The target is an HTH cro/C1-type domain-containing protein from Bacteroidota.

Target sequence: MAKQKKATPPPTDFDIFLKKVGDRMREIRTKKGFSNYEIFAFEHNLGRSQYGKYENGTEDLRLSSLHKVISSFDMTFEEFFSEGFE

Starting binder, a nanobody (VHH) numbered sequentially along its chain: QVKLQQSGGGLVQPGGSLRLSCAASESFGIIINSGWYRQAPGNQRELVATIFFTGRTTYADSVKGRFTISRDNAKNTVYLQMNNLEPGDTAVYYCNLIVLFYDEPGGEYWGQGTQVTVSS

Folding the sequences together gives this model.
């Protein structure tokens, strides 16, 4: 295959949103004393690999999955989205 | 798939007003973020206004005070009210929605584009 010059496409608005969601999840989890995301995911019946991808902003997100994570934090959607989304 | 239908553009004199609409054809998603972009010939597409799930809005400096983004969640519709239009506002305007669905992956969706022409 011919080698060719490639430019990384810029992130879409959805890619940026996913990163912000992941950053917010990590912030809340660590503030609540869960330093290990795998232990947090196991204890709240969240898939460890899947949850790790949510925190890294590298996986598509469903509302049902987001709701389950936010509920695991004992937060409302409004509280979750109050910081970090600008 | 979600389809976006834009309307409300056209030809207007300087100082005039237009209201753009962007309606989603379906149904059970939540619009988490909405934006309006514009692209004049020979230019890159630029962000004009956004409205987030919480109701927070932002605007490009060039339109601040003249344009207002809003939404009607019951109609799955996002609006851009454009007042005191100037020739420099001439562009194709595109809506952009970030939508989450209950049991399907969310995504980013673009309208087909609406021409706005402000002519002297």
């Amino acid at each position: 295959m011919a080698k060719q010059k490639k430019a990384t496409p810029p992130p879409t608005d959805f890619d940026i949103f996913l990163k912000k969601v992941g950053d917010r999840m990590r912030e809340i989890r660590t503030k609540k004393g869960f330093s290990n995301y795998e232990i947090f995911a196991f204890e709240h019946n969240l898939g460890r690999s899947q949850y790790g991808k949510y925190e890294n902003g590298t996986e598509d997100l469903r509302l049902s999955s987001l709701h389950k994570v936010i509920s695991s934090f004992d937060m409302t959607f409004e509280e979750f989205f109050s910081e970090g989304f600008e | 798939q979600v389809k976006l239908q834009q309307s409300g553009g056209g030809l207007v004199q300087p100082g005039g007003s237009l209201r753009l609409s962007c309606a989603a054809s379906e149904s059970f998603g939540i619009i988490i973020n909405s934006g309006w972009y514009r692209q004049a010939p020979g230019n890159q597409r630029e962000l004009v206004a956004t409205i987030f799930f919480t109701g927070r809005t932002t605007y490009a400096d060039s339109v601040k005070g003249r344009f207002t983004i809003s939404r009607d969640n019951a109609k799955n519709t996002v609006y851009l009210q454009m007042n005191n239009l100037e020739p420099g506002d001439t562009a194709v305007y595109y809506c952009n929605l970030i939508v989450l669905f209950y049991d399907e992956p969310g995504g980013e969706y673009w309208g087909q584009g609406t021409q706005v022409t402000v002519s002297s």

All structures and binding outcomes described here are predictions, and none has been measured.

The first variant, D103G+G106L, alters the binder's CDR3, where D103 hydrogen-bonds to target R62 through its backbone and to target S64 through its side chain, and G106 pairs backbones with target L61. It is predicted to be a far poorer binder than the starting design, which remains the baseline (the best design so far). No reliable complex emerges. Leucine may crowd the backbone pairing and glycine may loosen the loop, but their effects cannot be separated.

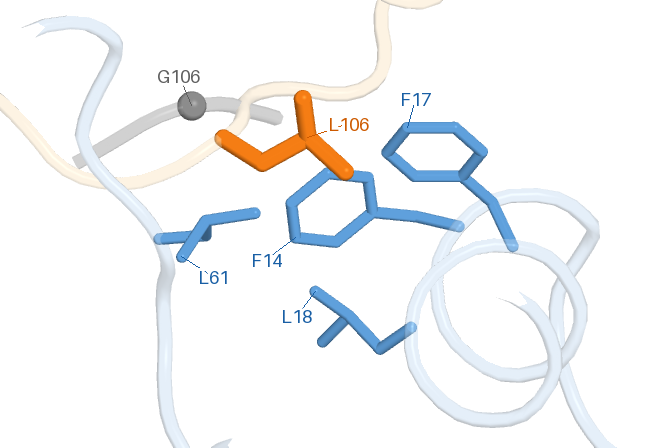
G106L overlaid on the baseline pose near target F14, F17, L18 and L61, with the old side chain gray, the new one orange and target residues blue. Here and below, any dashes link polar atoms that lie close in one sampled model; only those that persist from model to model count as bonds in the text.

Y102H+G107R replaces a tyrosine that lies against target S64 and hydrogen-bonds to it through the backbone, along with a glycine that grazes target F14. Modelling suggests much poorer binding, and the pair is dropped. The binder's placement becomes uncertain. Altered packing at 102 or a bulky cation beside the target's phenylalanine could be responsible.

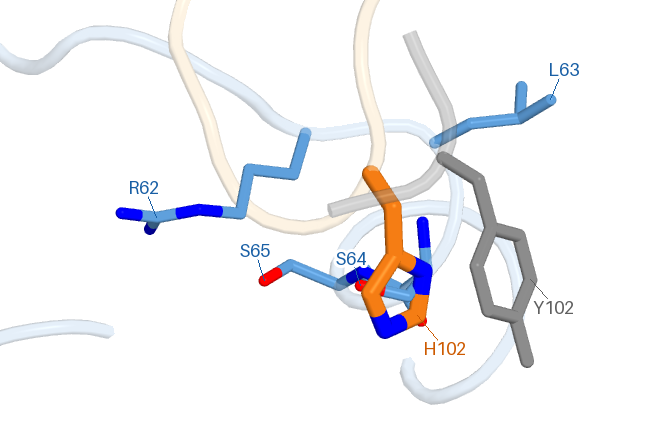
Y102H on the baseline pose, with target R62, L63, S64 and S65.

F52V shrinks a CDR2 residue that rests on target F85. It would seem to leave predicted affinity about where it was, and F52 is retained. Valine only just reaches F85, so the ring's packing probably contributes little in this baseline.

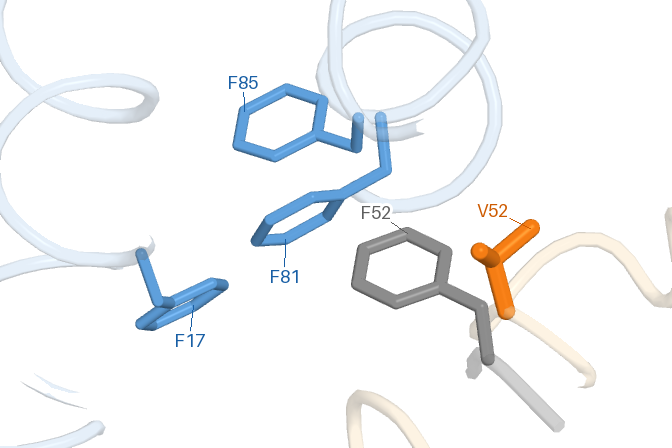
F52V beside target F17, F81 and F85.

F53A removes the neighboring CDR2 ring, which contacts target F81. The computed effect is strongly unfavorable for binding, and F53 stays. The variant has no well-defined binding mode, plausibly because a methyl group cannot cover the hydrophobic surface that the ring buries.

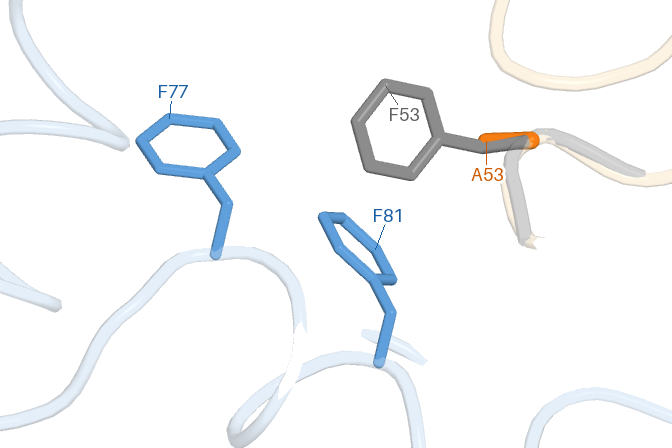
F53A on the baseline pose, with target F77 and F81.

I32D replaces a CDR1 isoleucine that sits against target F17. The result is expected to bind far more weakly than the baseline and is discarded. Its contacts cannot be assigned with confidence. A carboxylate here would presumably shed water without finding a polar partner on the aromatic surface.

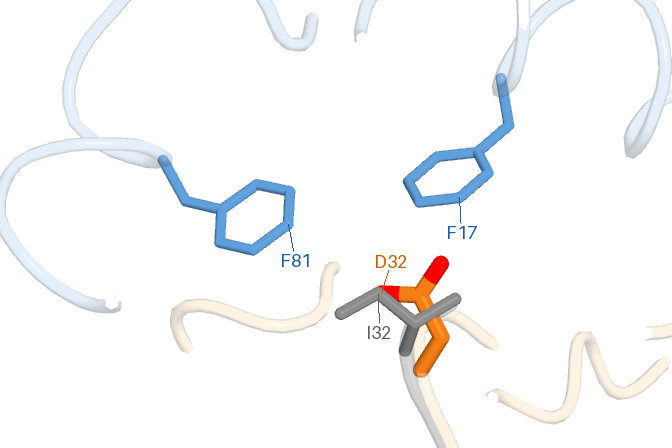
I32D on the baseline pose, with target F17 and F81.

F101T+E108P changes two CDR3 residues. F101 pairs backbones with target L63, while E108 touches target D13 and hydrogen-bonds to its backbone despite their like charges. The prediction suggests much poorer binding, so neither replacement is kept. No dependable pose is obtained. Proline cannot supply glutamate's hydrogen bond and may distort the loop, although the loss of the ring at 101 could matter as much.

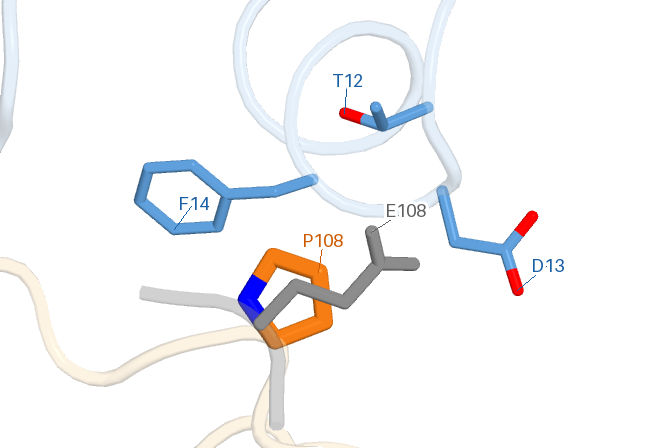
E108P on the baseline pose, with target T12, D13 and F14.

I98E+G107K places charges at a CDR3 isoleucine nestled among target D13, F14 and F17, and at the glycine next to target F14. This appears to leave predicted affinity far lower, and the baseline stands. The modelled interface is unreliable. Glutamate would likely forfeit hydrophobic packing and repel D13, but the lysine's share is unknown.

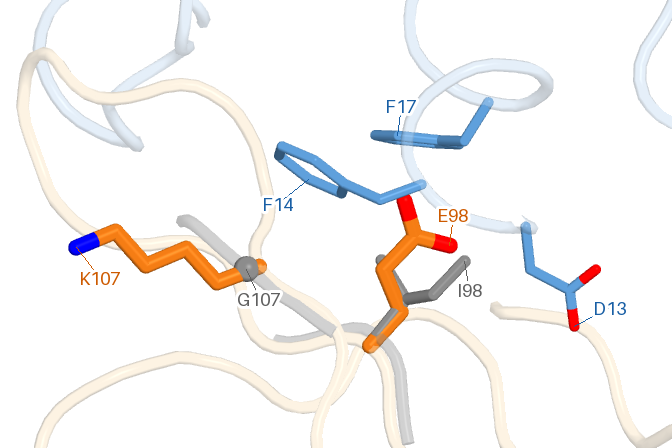
I98E+G107K on the baseline pose, with target D13, F14 and F17.

G107L+E108K enlarges the same glycine and reverses the charge of the glutamate that bonds to the backbone of target D13. The predicted effect is highly unfavorable, and both replacements are set aside. The binder finds no convincing position. Any attraction between lysine and D13 may be outweighed by the lost hydrogen bond or by crowding at 107.

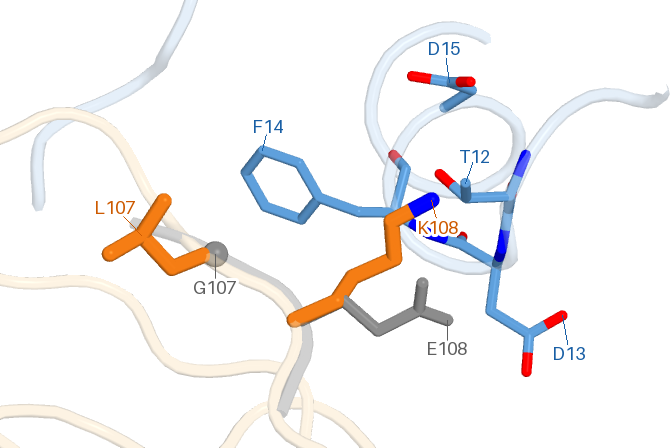
G107L+E108K on the baseline pose, with target T12, D13, F14 and D15.

N33W+E104V involves a CDR1 asparagine with no persistent target contact and a CDR3 glutamate that brushes target L61 and R62. The variant is predicted to be a far better binder and becomes the baseline. W33 now lies against target D13, and binder E108 gains packing with target F14, while V104 remains as peripheral as the glutamate. The added tryptophan surface is a plausible cause, although this pair alone cannot establish that.

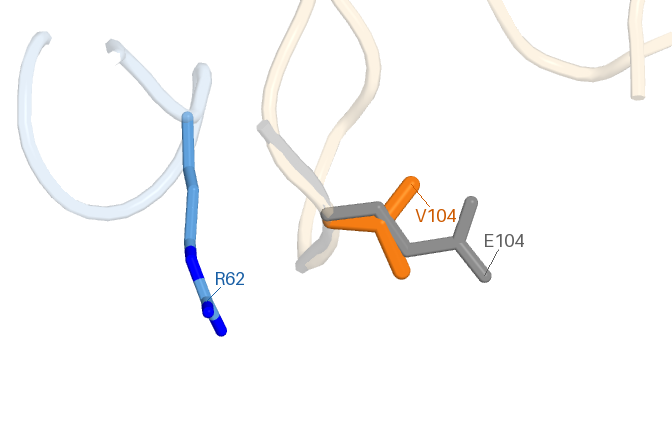
E104V beside target R62.

W33L exchanges that tryptophan, which contacts target D13, for a smaller hydrophobic residue. Modelling suggests poorer binding, so W33 is kept. Leucine makes no lasting target contact, and target F14 loses its packing with binder E108 while gaining some with binder L100. With V104 unchanged, this supports a contribution from tryptophan itself, probably through its reach and broad ring.

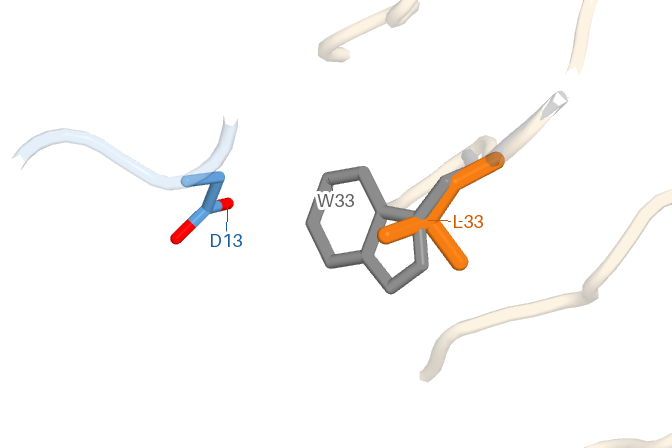
W33L beside target D13.

R56T+D103Y replaces a CDR2 arginine, which in this baseline only skims target E86, and an aspartate that forms a salt bridge with target R62 and hydrogen bonds with R62 and S64. Predicted affinity seems to stay about where it was, and the pair is not adopted. T56 loses touch with the target, while Y103 keeps the backbone bond to R62 and leans on S64. Binder Y102 gains contact with target L63, and binder E108 loses a hydrogen bond to target T12. New packing may offset the lost polar interactions.

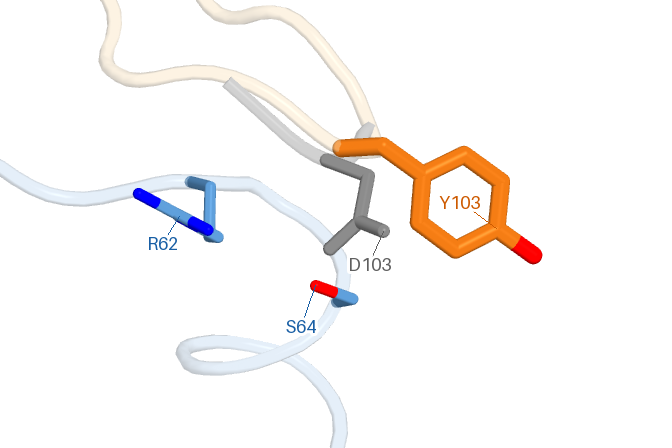
D103Y beside target R62 and S64.

G107S adds a small side chain where the binder lightly touches target F14. The computed effect is unfavorable, and glycine stays. Serine makes the same marginal contact, so the contacts do not explain the loss. The loop may need a backbone conformation that favors glycine, which would also fit the earlier variants carrying arginine, lysine or leucine here.

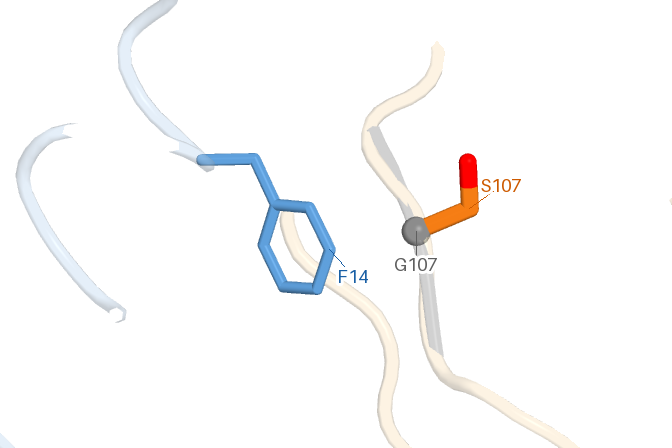
G107S beside target F14.

F52L revisits a ring that, in the present baseline, contacts target F17 and F81 as well as F85. The variant is expected to be a poorer binder and is not retained. Leucine keeps only the F85 contact. The phenylalanine now appears to bridge an aromatic cluster, which could explain why shrinking it is costly here although valine was tolerated when the ring rested on F85 alone.

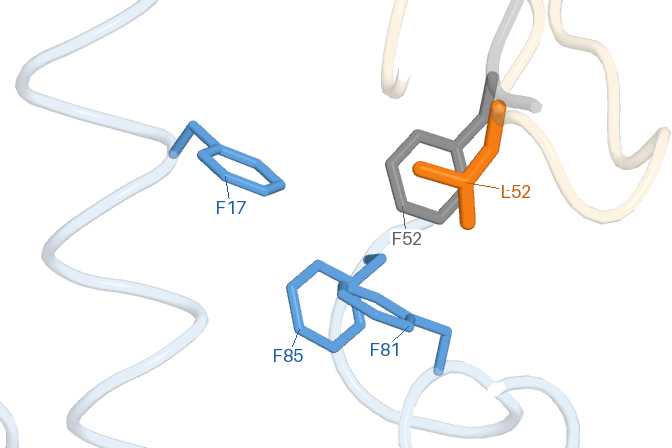
F52L beside target F17, F81 and F85.

L100Y replaces a CDR3 leucine that fits against target F17 and L63. The prediction points to much poorer binding, and L100 remains. No trustworthy arrangement of the complex is found. Tyrosine is probably too long and rigid for this hydrophobic site, and its hydroxyl may lack a partner.

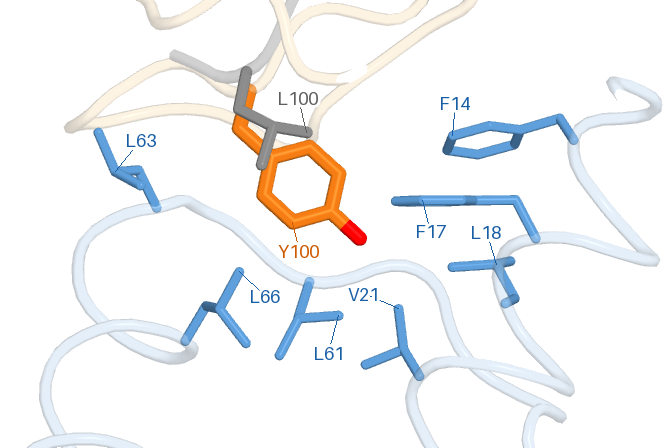
L100Y among target F14, F17, L18, V21, L61, L63 and L66.

F101D changes the next binder residue, whose backbone hydrogen-bonds to that of target L63. It would seem to leave computed affinity far lower, and it is rejected. The pose is unresolved, and the original contact offers little explanation, since aspartate could make the same backbone bond. The ring may support the loop's shape, or a charge may be poorly tolerated near L63.

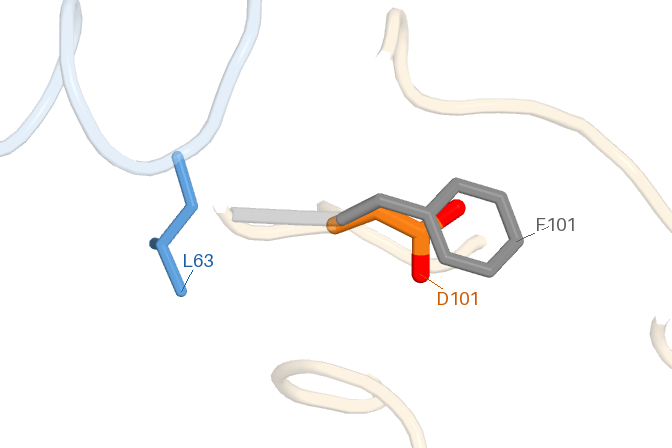
F101D beside target L63.

G35I introduces a branched side chain at a CDR1 position that has no consistent contact with the target. The predicted effect is favorable, and this variant becomes the baseline. I35 reaches target D13, binder W33 gains packing with target F17, and binder N96 forms a hydrogen bond to D13, although binder E108 loses its bond to target T12. Isoleucine likely fills a gap and helps position its neighbors.

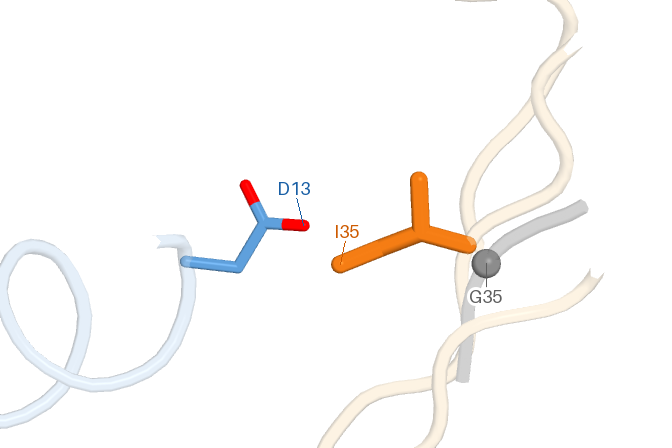
G35I beside target D13.

F52W enlarges the ring that spans target F17, F81 and F85. The variant is predicted to be a better binder than the baseline and is carried forward. Tryptophan retains F17 and F85, gives up F81, reaches target K20 and hydrogen-bonds to the F85 backbone. Indole probably suits this site because it combines a broad aromatic face with an NH donor that phenylalanine, leucine and valine side chains lack.

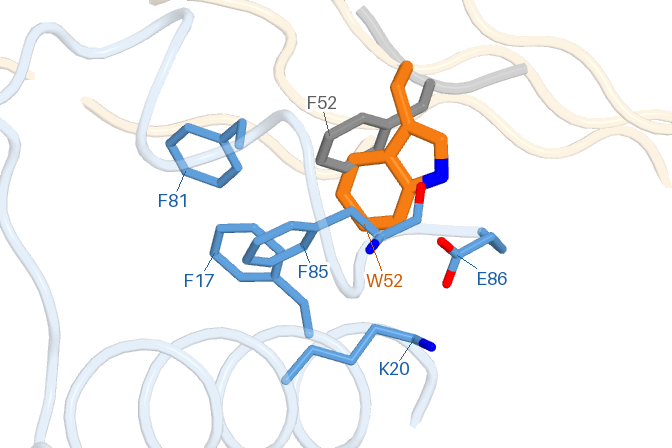
F52W beside target F17, K20, F81, F85 and E86.

The best design overall is N33W+G35I+F52W+E104V, which has a confidently modelled interface and is predicted to bind far better than the starting nanobody.

Final sequence: QVKLQQSGGGLVQPGGSLRLSCAASESFGIIIWSIWYRQAPGNQRELVATIWFTGRTTYADSVKGRFTISRDNAKNTVYLQMNNLEPGDTAVYYCNLIVLFYDVPGGEYWGQGTQVTVSS

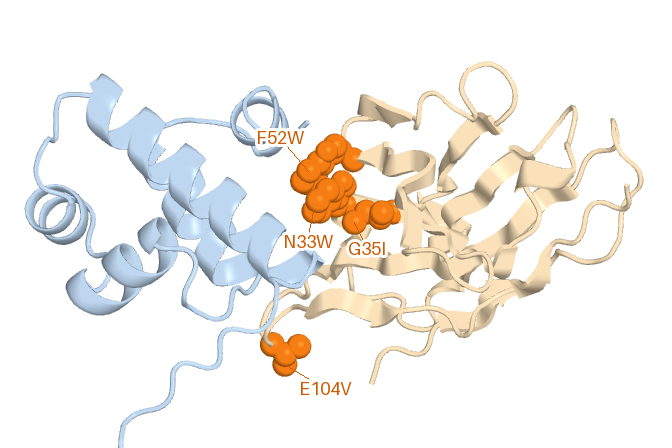
The final complex, with the target pale blue, the binder pale orange and the side chains that differ from the start as orange spheres.

The predictions favor a binder that covers the target's hydrophobic surface around F14, F17, L63, F81 and F85 with well-fitted nonpolar side chains. In the binder, this means aliphatic I32, I98 and L100, aromatic F53, and tryptophans at 33 and 52. Target D13 is best surrounded by packing from binder I35 and hydrogen bonds from Y37 and N96, with E108 bonding to its backbone. Binder residues 101 to 103 and G106 hold target L61 to S64 through backbone hydrogen bonds, and the predictions favor keeping F101 and G107 in that loop. Binder positions 56 and 103 tolerate threonine and tyrosine together, while Y102, V104, G106 and E108 are never examined alone. The changes to avoid in the binder are acidic residues at 32 or 101 and probably 98, smaller aliphatic side chains at 33 or 53 (or at 52 once it bridges the aromatic cluster), tyrosine at 100, and even a small side chain at 107.